# Mutating a nanobody against ribosomal protein bS6

The starting design is a nanobody (VHH) that lays all three CDR loops against the β-sheet and neighbouring helices of small ribosomal subunit protein bS6 from Aquificota. The structures here are computed, so every effect on binding is a prediction rather than a measurement.

Target: MRYYELVFVLKPTLTEEEISSKVESVQSLITSNGGEIYNFEKWGRKELAYPIQNFNSGYYFIINFKTENYELPSKLEYNLRLDEDVIRFLAFKTKPPKKEEVKEETSAEKVEAAE

Starting nanobody: QVQLQESGGGLVQPGGSLRLSCAASGSTSNISRMGWYRQDPGKGRELVALIGRFGTTLYAGSVKGRFTISRDNAKNTVYLEMSSLKPEDTAVYYCNAQVNYNIYYTEEFWGQGTQVTVSS

Numbering is sequential along each chain, not by an antibody scheme. In CDR1, S32 and R33 meet target E41 and W43. In CDR2, L50 covers target W43 and K46, while F54 lies among target Y38, N39 and N64. CDR3 reaches target F40, K42 and E24, and framework Y37 hydrogen-bonds to target K46. Each variant is built on the best design so far, the template.

## N to Y at position 100

N100 in CDR3 only grazes target F40, E41 and K42. For this binder, the mutation is predicted to be binding-neutral, and the template stays. Tyrosine reaches target Y38, N39, F40 and the I37 backbone, but binder L58 loses target Y60, possibly offsetting the gain.

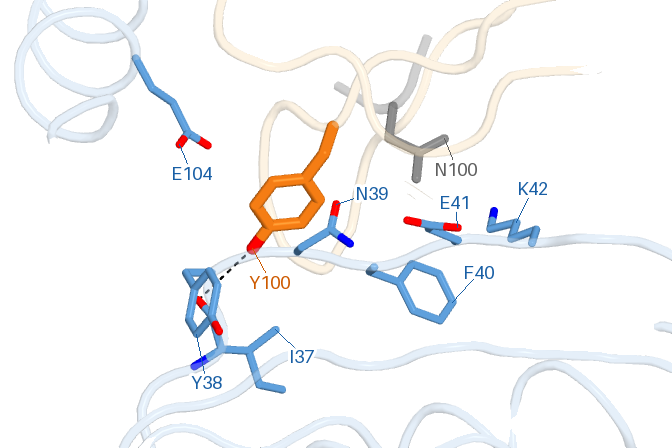
N (gray) to Y (orange) at position 100, with target residues including I37 to K42 in blue. The close-ups each come from a single predicted structure, whose polar contacts are dashed; the text follows the consensus of the predictions, so the two can differ.

## R to W at position 33, I to F at position 51

R33 rests on target W43, which I51 hardly reaches. Taken alone, this variant may well bind far less tightly than the template in the prediction, and is dropped. It has no reliable modelled placement, so crowding by the added rings is only a guess.

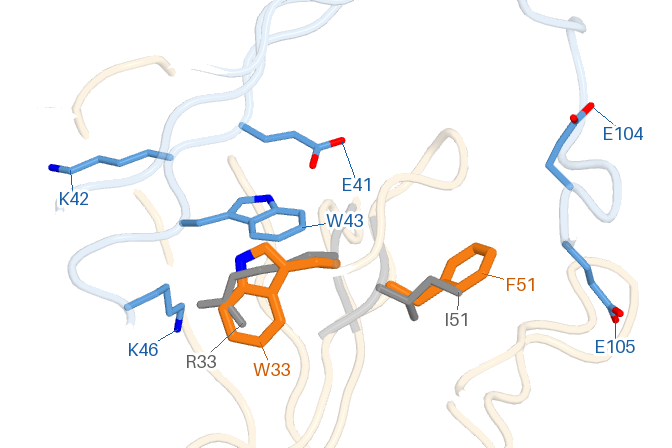
Mutations to W33 and F51, near target E41, W43 and K46.

## R to W at position 33, I to M at position 51

The same two residues near target W43 change, now with flexible methionine at 51. Put simply, the pair is expected to make this binder stick much less tightly, and is discarded. Again no dependable pose emerges. The shared tryptophan is the natural suspect, though it is not tested alone.

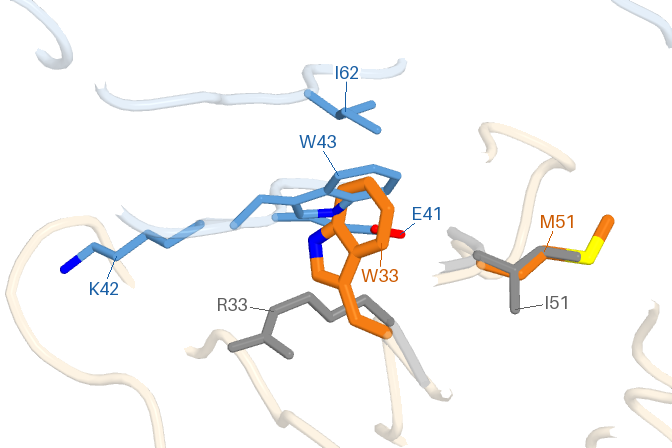
Mutations to W33 and M51, overlaid on the template's pose near target W43 and I62.

## N to R at position 30, I to L at position 103

The binder is changed at N30, which skims target E104, and I103, which leans on target F40. What follows is a predicted enhancement of binding, and this becomes the template. L103 keeps target F40, adds S20 and hydrogen-bonds through its backbone to K42. R30 finds no steady partner, which hints that CDR3 is responsible.

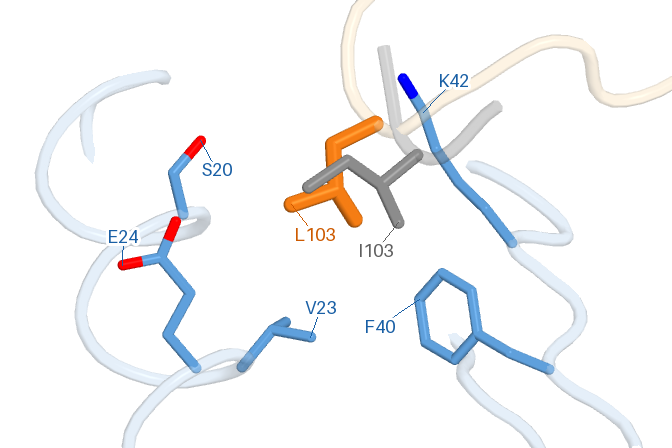
I to L at position 103, with the earlier binder overlaid on the variant's pose, near target S20, F40 and K42.

## L to P at position 50, T to V at position 56, N to G at position 100

L50 covers target W43 and K46, T56 hydrogen-bonds to target E5, and N100 now bonds to the target's K42 backbone. For this binder, the trio severely hinders predicted binding and is rejected. No convincing pose remains. Proline may distort the strand, valine lacks threonine's hydroxyl, and glycine may loosen CDR3.

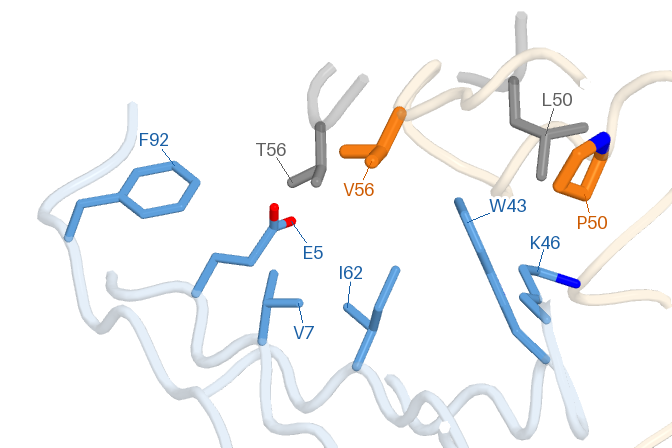
Mutations to P50 and V56, near target E5, W43, K46 and I62.

## L to F at position 103, Y to V at position 104

L103 contacts target S20, F40 and K42, and Y104 hydrogen-bonds to target S20. As modelled, this variant may well bind less tightly than the template, which stays. F103 meets target I37 and F40, and the backbone bond to target K42 passes to V104. The loop seems to shift, giving up target S20.

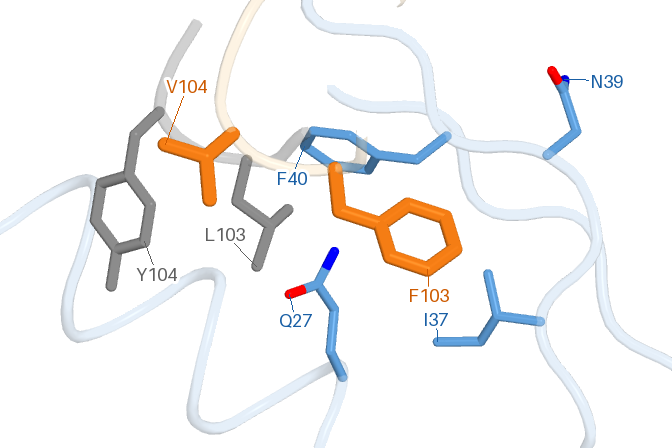
Mutations to F103 and V104, with the template overlaid on the variant's pose, near target I37 and F40.

## R to P at position 33, F to M at position 54, Q to R at position 98

R33 touches target W43 near the like-charged K46, F54 lies against target Y38, N39, N64 and P97, and Q98 brushes target K42 and W43. Put simply, these mutations are predicted to make the binder stick more tightly, and all are kept.

P33 retains target W43, M54 occupies much the same patch as phenylalanine, and R98 rests on target W43 and bonds to its backbone. That added grip may help. Charge relief is a doubtful explanation, since R98 also sits near target K46.

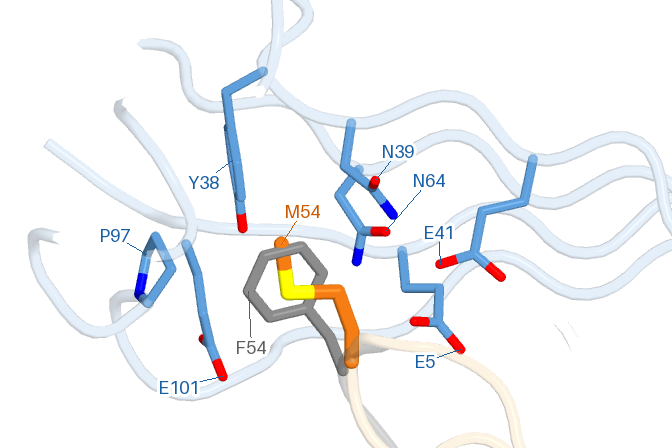
F to M at position 54, among target Y38, N39, P97 and E101.

## S to G at position 32, L to I at position 103

S32 hydrogen-bonds to target E41, and L103 touches target V23, F40 and K42. What follows from changing both is stronger computed binding, giving a new template. G32 forfeits the hydrogen bond, but P33 now reaches target E41, R53 bonds to the target's E100 backbone, and I103 trades target V23 for E24. Glycine may let CDR1 settle closer.

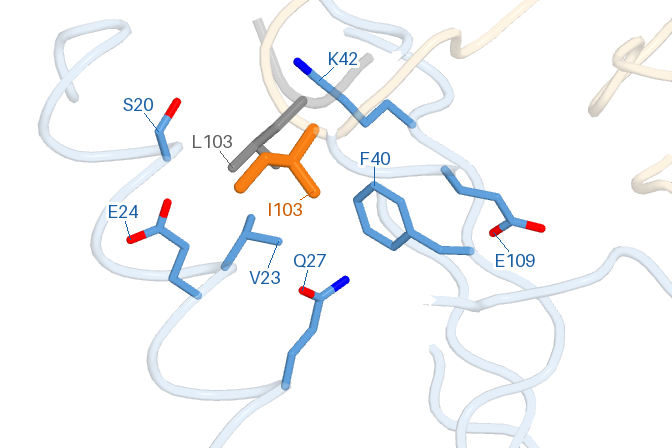
L to I at position 103, near target V23, E24, F40 and K42.

## P to S at position 33, N to K at position 100, Y to L at position 101

P33 sits against target E41 and W43, N100 engages target E41 and K42, and Y101 has no lasting contact. For this binder, the set greatly hinders modelled binding and is dropped. K100 gains a salt bridge to target E105, but position 33 loses target E41, and I103 loses target E24 and its bond to K42. Altered loop shapes may outweigh the new charge pair.

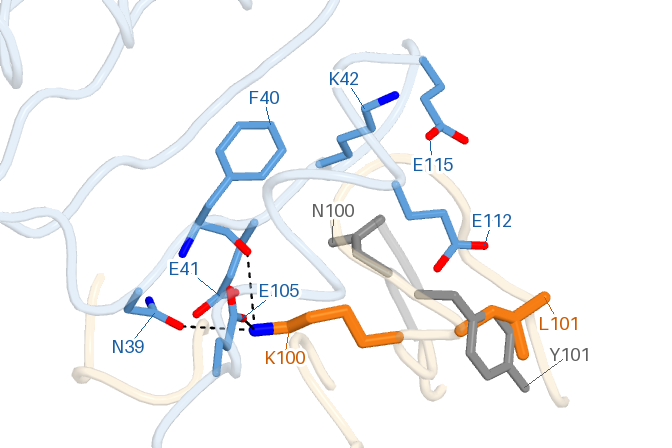
Mutations to K100 and L101, near target F40, K42 and E105.

## R to M at position 30, G to Y at position 32, L to W at position 58

R30 and G32 lightly touch target K103, G32 also skims target E41, and L58 covers target W43 and K46. This variant may well bind less tightly than the template, by prediction, and is set aside. M30 has no steady partner, Y32 meets target E41, and W58 keeps leucine's partners. Binder Y37 loses its bond to target K46, perhaps displaced by the added bulk.

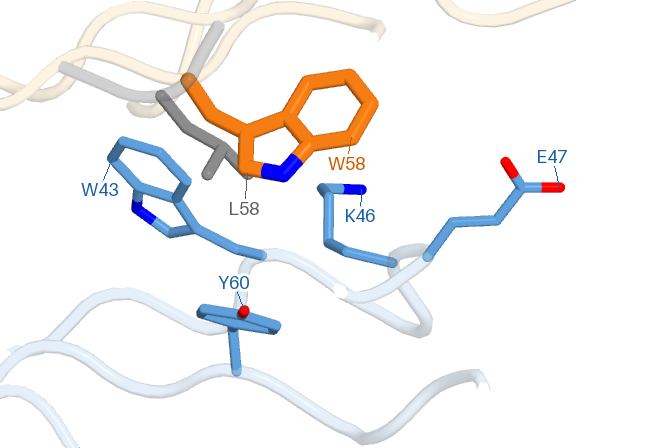
L to W at position 58, beside target W43, K46 and Y60.

## R to K at position 53, M to K at position 54

R53 hydrogen-bonds to target E41 and the backbones of E100 and E101, while M54 nestles among target Y38, N39, N64, P97 and E101. Put simply, two lysines are expected to make the binder stick far less tightly, so the template stands. No trustworthy pose appears. Lysine probably cannot match arginine's multiple bonds, and its charge may be costly in methionine's niche.

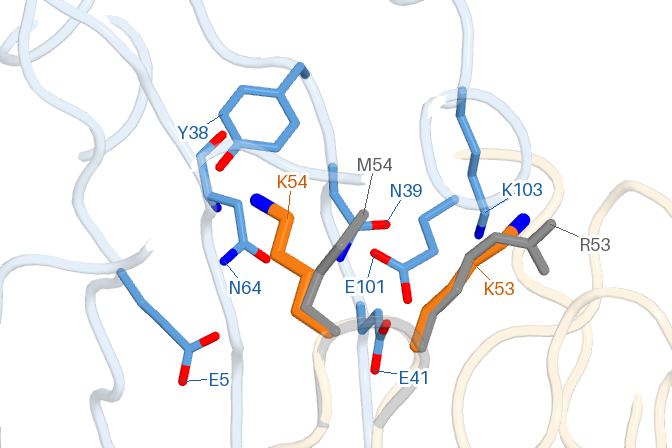
Mutations to K53 and K54, overlaid on the template's pose near target Y38, E41 and E101.

## N to Q at position 100

N100 touches target E41 and bonds to the K42 backbone. Lengthening it has no net effect on computed binding, and asparagine stays. Q100 bonds to the backbones of target F40 and K42, but lost contacts elsewhere, including binder P33 with target E41, may cancel the benefit.

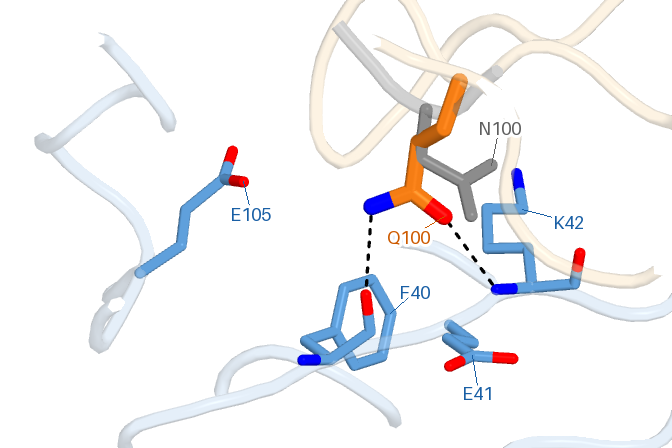
N to Q at position 100, beside target F40, E41 and K42.

## R to N at position 30

R30 makes only glancing contact with target K103. For this binder, the reversion is predicted to be binding-neutral, and arginine remains. N30 likewise just skims target K103, E104 and T106, suggesting a peripheral position.

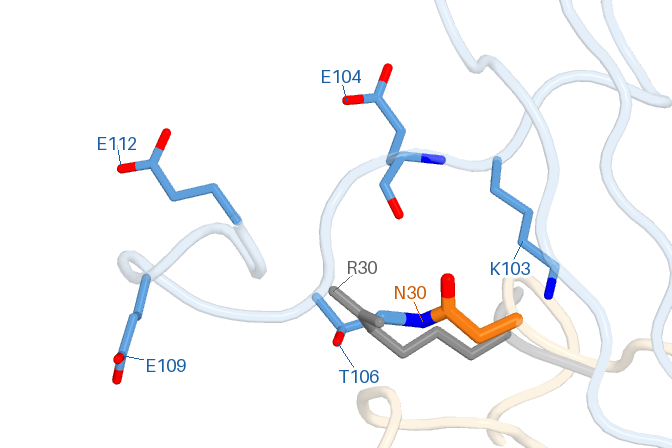
R to N at position 30, near target K103, E104 and T106.

## L to D at position 50, R to T at position 98

L50 and R98 both touch target W43 and lie by K46. The modelled variant may well bind as tightly as the template, which is retained. D50 keeps target W43 and forms a salt bridge with K46, while T98 loses target W43. Gain and loss may balance.

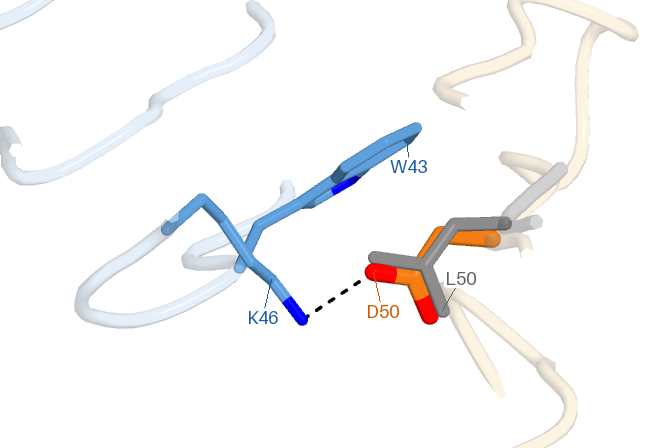
L to D at position 50, beside target W43 and K46.

## N to T at position 100

The template's N100 lies along target E41 and K42. Put simply, threonine is predicted to make this binder stick more tightly, and it is adopted. T100 keeps the bond to the target's K42 backbone and adds contact with F40, while R98 regains its bond to the target's W43 backbone. The short, branched side chain probably fits this strand without unsettling its neighbours.

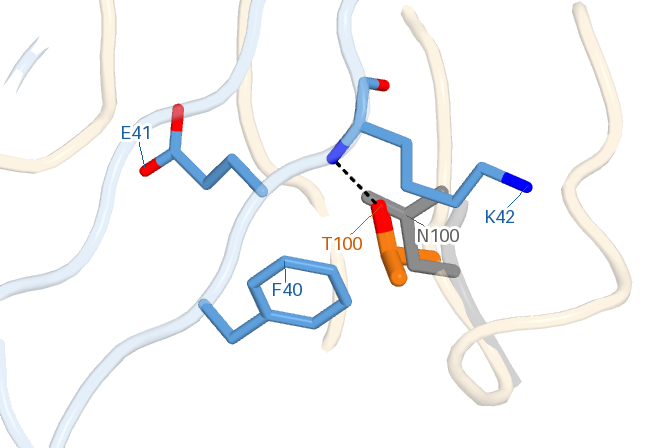
N to T at position 100, beside target F40, E41 and K42.

## G to S at position 32, R to N at position 98

The binder is changed at G32, scarcely touching target E41, and R98, which holds target W43. What follows is a predicted impairment, so neither mutation is kept. S32 bonds to target E41 and N98 to the target's K42 backbone. These apparently fail to repay losing position 98's hold on target W43 and P33's contact with target E41.

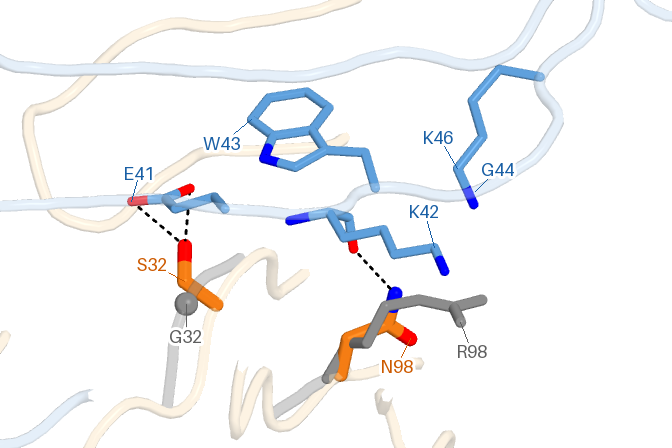
Mutations to S32 and N98, near target E41, K42 and W43.

## What this target wants from a binder

The best design overall carries R30, G32, P33, M54, R98 and T100. It has a confidently modelled interface and is predicted to bind far better than the start.

Final nanobody: QVQLQESGGGLVQPGGSLRLSCAASGSTSRIGPMGWYRQDPGKGRELVALIGRMGTTLYAGSVKGRFTISRDNAKNTVYLEMSSLKPEDTAVYYCNARVTYNIYYTEEFWGQGTQVTVSS

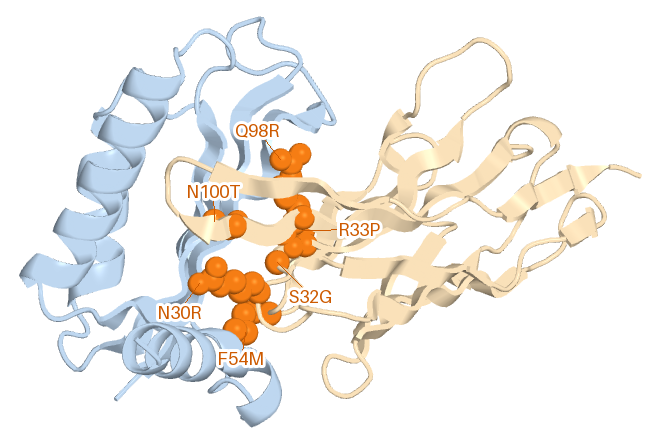
The final complex, with the target pale blue, the binder pale orange and side chains that differ from the start as orange spheres.

The predictions favor a close fit along target F40 to W43, combining nonpolar contact with backbone hydrogen bonds. On the binder, that means compact T100 (the only gain isolated by a single mutation), an aliphatic residue at 103, G32 beside P33, and long R98, although D50 with T98 is a comparable alternative. Around this core, they favor keeping R53 and an uncharged, hydrophobic residue at 54, plus the hydroxyls of T56 and Y37 for target E5 and K46.

They disfavor combinations that bring bulky rings to binder positions 32, 33, 58 or 103, lysines to 53 and 54, or proline to 50, though individual blame is uncertain. Judge any new hydrogen bond or salt bridge by what the rest of the interface gives up for it.